Designing a minibinder against a bacterial protein kinase

The surface this binder covers is made mostly of helices, with a loop between them and a mix of aromatic, aliphatic and charged side chains. It belongs to a bacterial serine/threonine protein kinase, and the sequence here may be just one domain of that protein.

Target: MAETPWRPSEGWEAISRPPANLEEMAHESQLKFELRFYAAILQRYPDYVDVLRLMSQLLTQVGRYPEALEVDLRLVRLRPQDAVAHYNLACTYARLHKTDSAIRALRRAIELGYRDYRYIKQDRDLDSIRDDPRYRELMQQLESGNV

Starting minibinder: MKRYSAVSRPESEKVIGEIVKALVERSGVDEELARRKGEYLFRRIAKRTGLSAEEVKEAIFDNIDYVAARIRR

Structure prediction before any mutation:
Amino acid sequence: MAETPWRPSEGWEAISRPPANLEEMAHESQLKFELRFYAAILQRYPDYVDVLRLMSQLLTQVGRYPEALEVDLRLVRLRPQDAVAHYNLACTYARLHKTDSAIRALRRAIELGYRDYRYIKQDRDLDSIRDDPRYRELMQQLESGNV
Amino acid sequence: MKRYSAVSRPESEKVIGEIVKALVERSGVDEELARRKGEYLFRRIAKRTGLSAEEVKEAIFDNIDYVAARIRR
Repeated sequence: MAETPWRPSEGWEAISRPPANLEEMAHESQLKFELRFYAAILQRYPDYVDVLRLMSQLLTQVGRYPEALEVDLRLVRLRPQDAVAHYNLACTYARLHKTDSAIRALRRAIELGYRDYRYIKQDRDLDSIRDDPRYRELMQQLESGNV
Repeated sequence: MKRYSAVSRPESEKVIGEIVKALVERSGVDEELARRKGEYLFRRIAKRTGLSAEEVKEAIFDNIDYVAARIRR
């Protein structure tokens, strides 16, 4: 059975809708402009992976983590072997304080080849899970090369 | 900070020229302002995303009225 094209809960149209007039458009912040710009592209191409990656990054940057989670989940479904997609999903889960899910996504990213130990240690998106024993075990395995 | 590769593409000058021309036509701003704003937008998207010059061009042209309204600021 063909799968209905995915879209976020609010729909790309609502996310992409520009301000009502040209003066408001002209004064919109750069981050809001980019967010709406890429959402407008996703109305036409809802599974355009390169733009979904941009949306995930922008939504995370402006602190809209529940929306970023929806995008991150779609990205890992579209690219299940993409280690970076799983890492970003782990970061979004951690920002949402969903510790179990964050650990599972981080483990998956490492299994798929995400091995930048120094970046993972300093990434503030993961602060909520750093004291979890499972995080420490993963980091020890990664540091020793036993992943 | 999420980890996506972003690479500037030195072969971008032809594409930027096309964008600038379209922005002048749609926004009415002078060429110098259109070039400054259009080049900044193109390079920022390309650097942050790793998209090819043609992919960035396509996205800008698909949204040219929104971009044109934005650069008047």

Every structure and binding outcome below is computed, and none is measured. Each candidate makes one or two changes to the baseline, the best design so far. The first baseline is the 73-residue starting design, which has no reliably predicted position on the target.

Q: Is the candidate with aspartate in place of both Ile60 and Arg73 predicted to be a stronger binder? Neither binder residue has known contacts yet.

A: No, it is predicted to be weaker. Its placement is still uncertain, so contacts cannot explain why, and both changes are dropped.

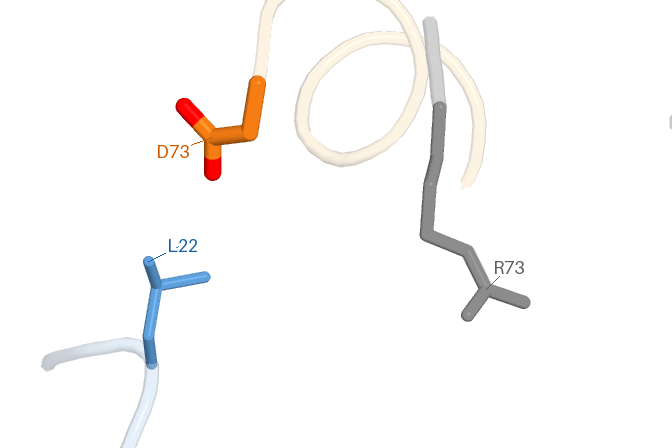
Aspartate in place of Arg73 near target Leu22, with the old binder laid onto the new pose, the old side chain gray, the new one orange and the target blue. In every panel, a dashed line is a polar contact in that particular model; only those that persist from model to model count as bonds in the text.

Q: Would methionine in place of Arg72, near the end of the binder's third helix, make predicted binding weaker or stronger?

A: Probably neither, as the predictions are roughly equal. Removing this charge does not settle the binder anywhere, and the baseline stays.

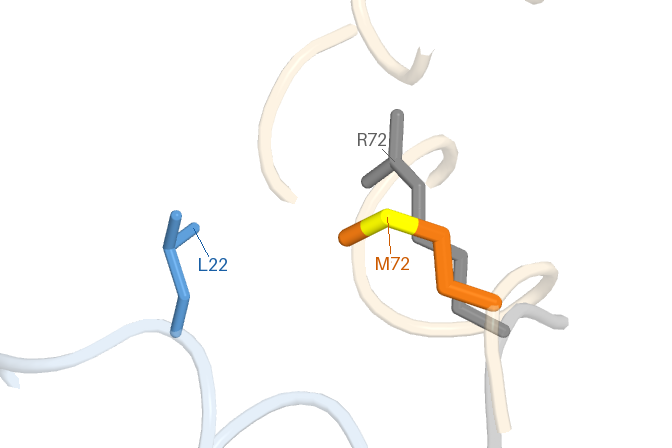
Methionine in place of Arg72, with target Leu22.

Q: Could leucine in place of Arg3, in a loop, plus isoleucine in place of Arg44, in the second helix, cost the binder some of its modelled grip?

A: Yes, the predicted grip loosens. Two positive charges give way to hydrophobic groups, but without a dependable pose neither change can be singled out. Both are discarded.

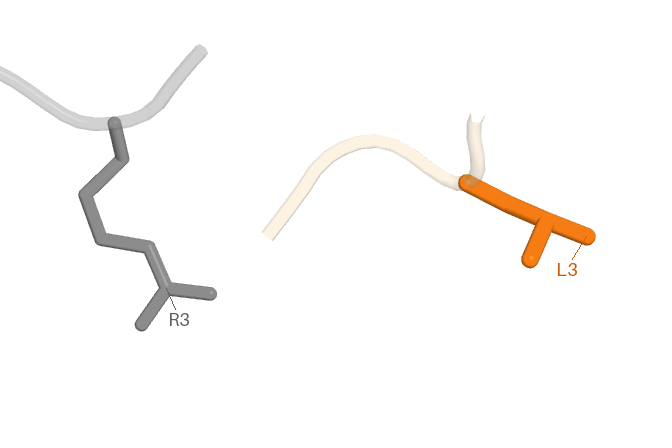
Leucine in place of Arg3, with the old binder laid onto the new pose and no target residue close enough to draw.

Q: Does the binder lose or gain computed affinity with valine in place of Ile45, a second-helix residue with no known partners so far?

A: It gains a great deal of predicted affinity. The binder now docks convincingly, with Val45 against the target's Phe37 and Tyr38. Valine is one carbon smaller than isoleucine, which may let the helix seat against those rings. This candidate becomes the baseline.

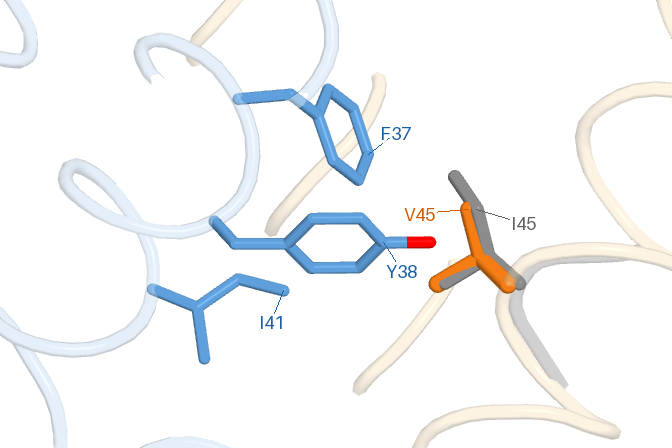
Valine in place of Ile45, with the old binder laid onto the new pose beside target Phe37, Tyr38 and Ile41.

Q: Should I expect lysine in place of Arg48 to leave binding intact? This second-helix arginine forms a salt bridge with target Glu34 and rests against target Leu54.

A: Expect a change for the worse. Lysine keeps the Leu54 contact but loses the salt bridge. Positive charge alone seems insufficient, perhaps because Glu34 needs arginine's longer reach and broader charged tip. Arg48 stays.

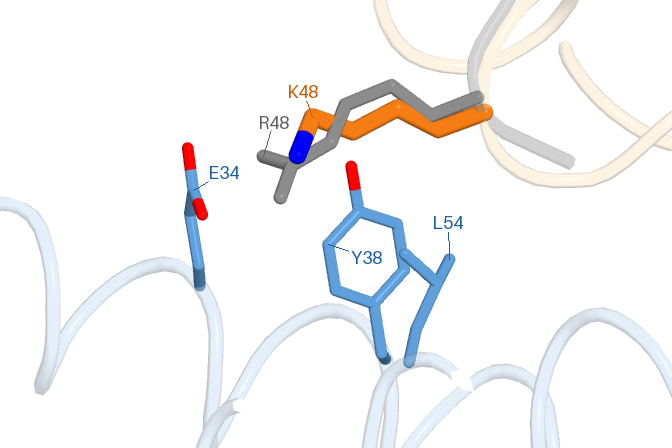
Lysine in place of Arg48, with target Glu34, Tyr38 and Leu54.

Q: Is the target predicted to be bound less tightly with isoleucine in place of Leu51? This residue sits in the loop after the binder's second helix and touches target Ile41.

A: Yes, far less tightly in the prediction, and the pose becomes unreliable. The two side chains are the same size, so shape is the likely issue: isoleucine branches right next to the backbone, which may not suit this loop. The change is dropped.

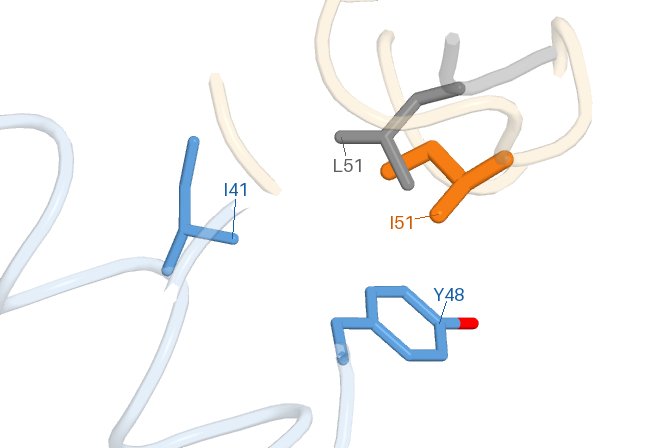
Isoleucine in place of Leu51, with target Ile41 and Tyr48.

Q: Is the candidate with arginine in place of Lys2 and methionine in place of Leu51 expected to be a stronger binder? Lys2 has no consistent target contact, while Leu51 meets target Ile41.

A: Yes, it is predicted to be stronger. Met51 keeps Ile41 and also reaches the target's Tyr45 and Tyr48, plausibly because its long, unbranched chain can bend toward the rings. Arg2 finds no lasting partner. The contacts point to methionine, but the changes are not tested apart, and both enter the baseline.

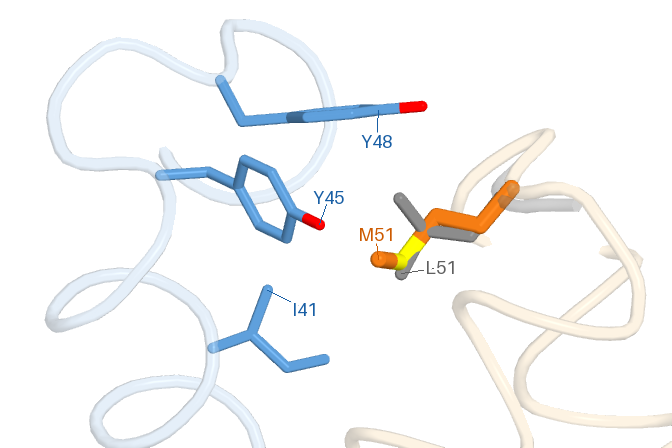
Methionine in place of Leu51, with target Ile41, Tyr45 and Tyr48.

Q: Would methionine in place of Ile60 and tryptophan in place of Tyr66, both in the third helix, weaken or strengthen modelled binding? Ile60 touches target Phe37. Tyr66 lies against target Pro18, Pro19, Met25, Phe33 and Arg36, and hydrogen-bonds to Glu28.

A: Most likely weaken it, and by a lot in the prediction. Met60 still meets Phe37, but Trp66 retains only Arg36. Binder Val67 also loses target Phe33, while binder Arg70 picks up target Gln30. The larger ring may fit poorly, though Met60 could share the blame. Neither is kept.

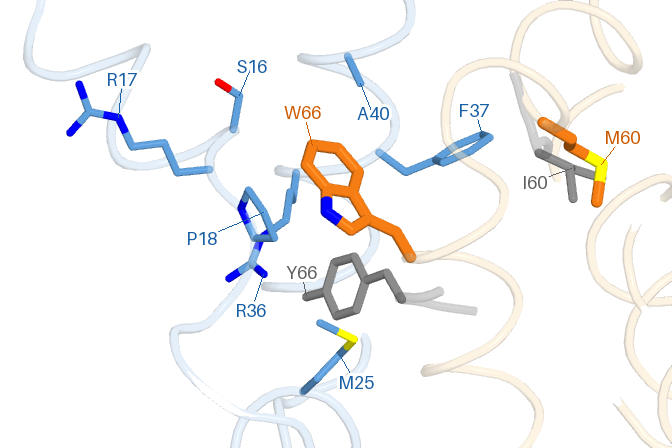
Tryptophan in place of Tyr66 and methionine in place of Ile60, with target residues including Pro18, Met25, Arg36 and Phe37.

Q: Could tyrosine in place of Ala59 cost the binder some of its predicted grip? This third-helix alanine nestles against target Phe37 and Ile41.

A: Yes, the modelled grip loosens sharply, and the binder no longer docks reliably. Where a methyl group already touches the target, there is probably little room for an aromatic ring. Ala59 stays.

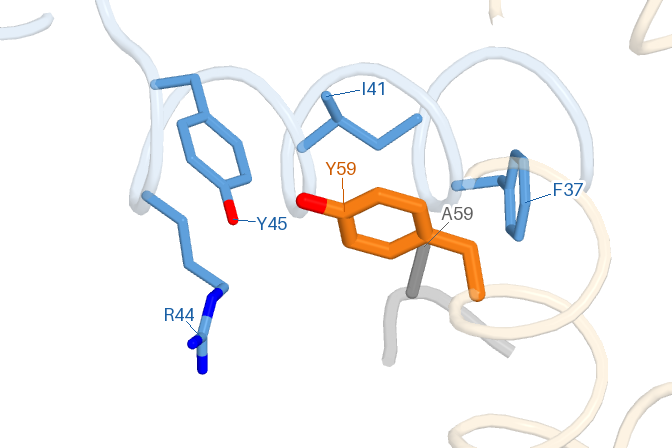
Tyrosine in place of Ala59, with target Phe37, Ile41, Arg44 and Tyr45.

Q: Does the binder lose or gain computed affinity with isoleucine in place of Arg48, the residue that pairs with target Glu34 and touches Leu54?

A: It loses much of its predicted affinity. Ile48 contacts target Tyr38 and Leu54 but cannot form a salt bridge. As with lysine, the missing link to Glu34 is the likely cost, and hydrophobic packing does not make up for it. The baseline is unchanged.

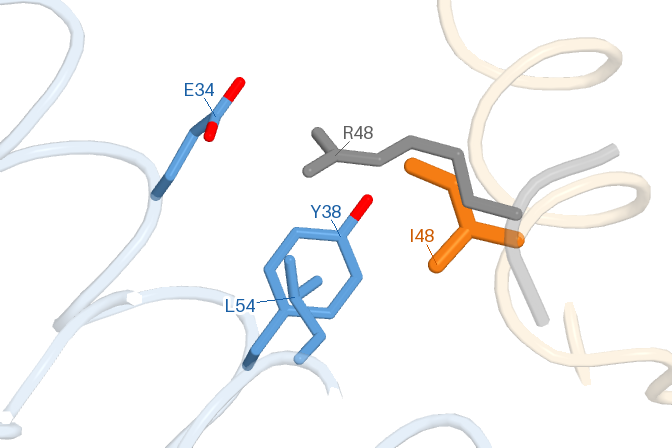
Isoleucine in place of Arg48, with target Glu34, Tyr38 and Leu54.

Q: Should I expect phenylalanine in place of Ala59 and asparagine in place of Tyr66 to leave binding intact? Ala59 touches target Phe37 and Ile41, and Tyr66 spans the patch around target Phe33 and Arg36.

A: Expect a large change for the worse, with no trustworthy pose. Phenylalanine may crowd the interface as tyrosine seems to, and asparagine offers much less packing surface than the ring it replaces. Either could be responsible, and both are dropped.

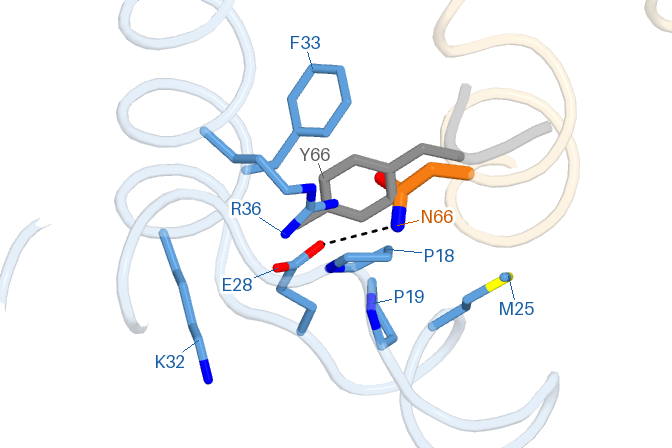
Asparagine in place of Tyr66, with target residues including Pro18, Met25, Glu28, Phe33 and Arg36.

Q: Is the target expected to be bound less tightly with phenylalanine in place of Asn63, which leans on target Phe37 from the third helix?

A: Yes, much less tightly by prediction, and the binder's position becomes uncertain. Pairing two aromatic rings sounds attractive, but the helix probably lies too close to Phe37 to admit another. Asn63 stays.

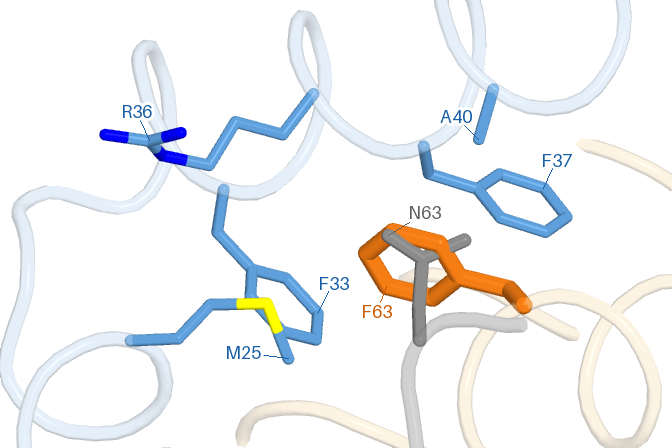
Phenylalanine in place of Asn63, with target Met25, Phe33, Arg36, Phe37 and Ala40.

Q: Is the candidate with glycine in place of Ala59 and methionine in place of Arg72 modelled as a stronger binder? Ala59 sits on target Phe37 and Ile41, while Arg72 just grazes target Leu22.

A: No, it is predicted to be weaker. Gly59 only brushes its two neighbors, and Met72 makes no lasting contact. Glycine removes the packing methyl and tends to destabilize helices, so it is the likelier cause. Met72 alone made little difference earlier, but that was before the binder had a settled pose. Neither is kept.

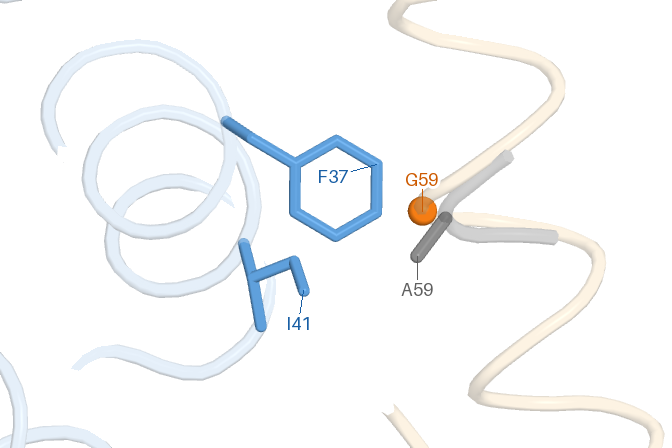
Glycine in place of Ala59, with target Phe37 and Ile41.

Q: Would tryptophan in place of Thr49 and tyrosine in place of Glu58 make predicted binding weaker or stronger? Thr49, in the second helix, touches target Tyr38 and Val51 and makes a backbone hydrogen bond to target Tyr48. Glu58, in the third, rests against target Arg44 in a salt bridge and hydrogen-bonds to target Tyr45.

A: Far weaker as computed, and the docking is no longer dependable. Tryptophan may be too bulky for threonine's spot, and tyrosine gives up a charge pair. Their effects cannot be separated, and both are discarded.

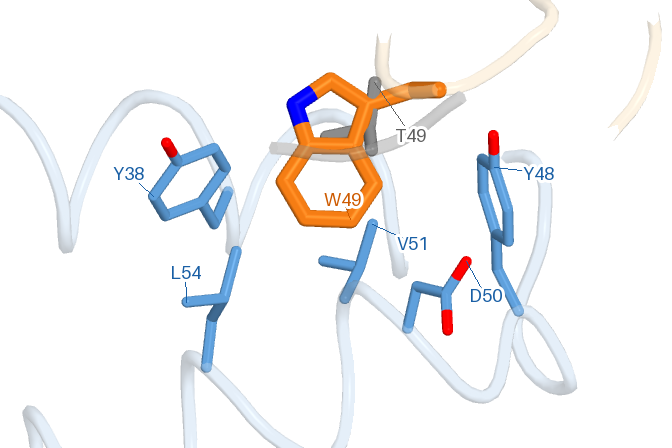
Tryptophan in place of Thr49, with target Tyr38, Tyr48, Asp50, Val51 and Leu54.

Q: Could tryptophan in place of Asp62 cost the binder some of its modelled grip? This third-helix aspartate also forms a salt bridge with target Arg44.

A: Yes, the computed grip loosens. Trp62 trades the salt bridge for contact with target Ala40. The helix seems to shift too: binder Ala59 loses Phe37, Val67 moves from Phe33 to Phe37, and Tyr66 gains packing against Glu28. The new contacts apparently do not repay the lost charge pair, so Asp62 stays.

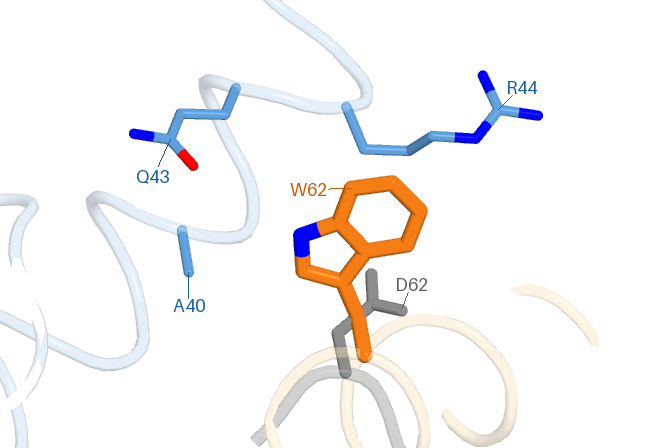
Tryptophan in place of Asp62, with target Ala40, Gln43 and Arg44.

Q: Does the binder lose or gain computed affinity with arginine in place of Glu58, the partner of target Arg44 and Tyr45?

A: It loses predicted affinity. Arg58 still touches target Arg44, but now two positive charges sit close together, and the hydrogen bond to Tyr45 is gone. Binder Ala59 also slips off Phe37. Turning attraction into repulsion probably explains the loss, and Glu58 stays.

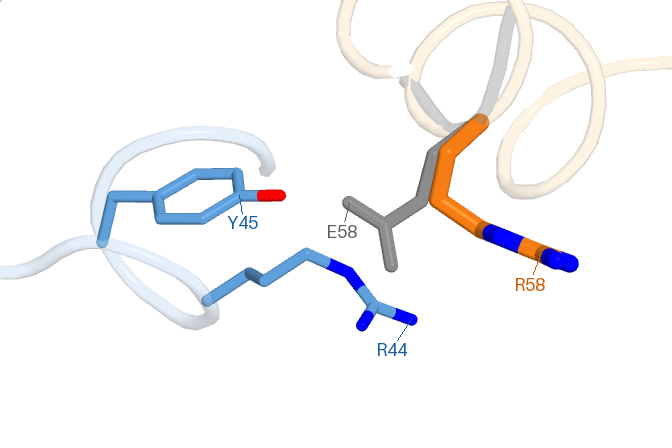
Arginine in place of Glu58, with target Arg44 and Tyr45.

Q: Should I expect glutamine in place of Ala59, against target Phe37 and Ile41, to leave binding intact?

A: Expect a change for the worse. Gln59 keeps both contacts, so these alone do not explain the result. A flexible chain may squeeze in where rings cannot, yet still be too large and polar for this hydrophobic spot. Alanine remains.

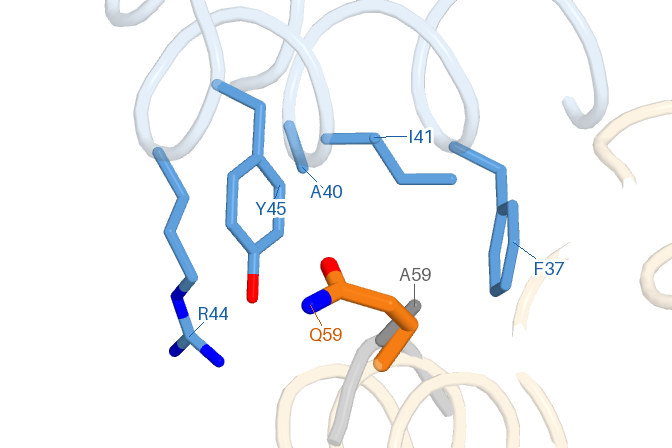
Glutamine in place of Ala59, with target Phe37, Ala40, Ile41, Arg44 and Tyr45.

Q: Is the target predicted to be bound less tightly with glutamine in place of Glu55, a third-helix residue that only skims target Tyr45?

A: No, more tightly according to the prediction. Gln55 touches Tyr45 just as lightly, so the contacts offer no explanation. Removing a negative charge at the edge of the interface might help, but that is a guess. The change is kept.

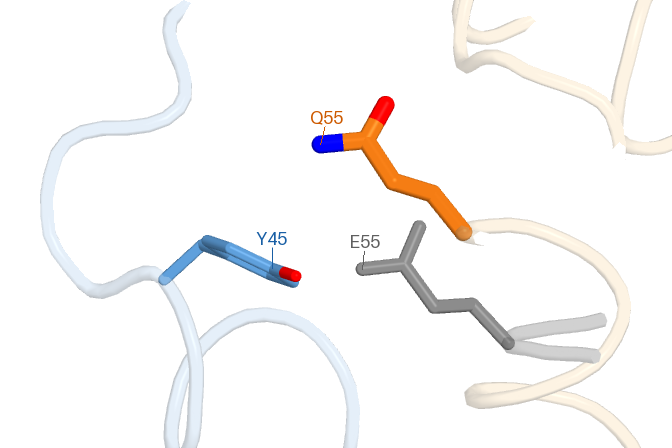
Glutamine in place of Glu55, with target Tyr45.

That last candidate is the best overall. It carries arginine in place of Lys2, valine in place of Ile45, methionine in place of Leu51 and glutamine in place of Glu55. It has a confidently modelled interface and is predicted to bind far better than the starting design.

Final minibinder: MRRYSAVSRPESEKVIGEIVKALVERSGVDEELARRKGEYLFRRVAKRTGMSAEQVKEAIFDNIDYVAARIRR

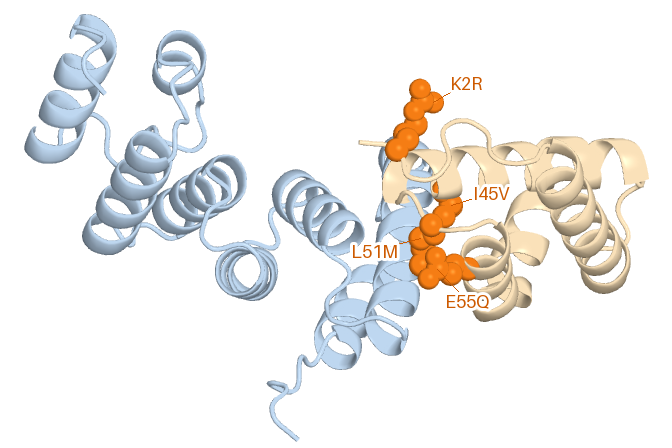
The final complex, with the target pale blue, the binder pale orange and the side chains that differ from the start as orange spheres.

What does this target want from a binder? The predictions favor a close fit over its Phe37, Tyr38 and Ile41, using compact binder residues: Val45, Ala59 and Asn63, with Ile60 and Thr49 alongside. At binder position 51 they favor a flexible hydrophobic chain, with methionine reaching target Ile41, Tyr45 and Tyr48. Target Phe33 is covered by binder Leu41, Tyr66, Val67 and Arg70. In the final model, Tyr66 also meets target Arg36, and Arg70 hydrogen-bonds to target Gln30.

Around that core, the predictions favor matched charges. Binder Arg44 and Arg48 pair with target Glu34, while binder Glu58 and Asp62 pair with target Arg44. At position 55, neutral glutamine is preferred to glutamate.

They disfavor aromatic rings at binder positions 59 and 63, glutamine at 59, isoleucine at 45 or 51, and giving up the salt bridges at 48, 58 or 62. Glycine at 59, tryptophan at 49 and replacements for Tyr66 also look risky, though each is seen only alongside another change.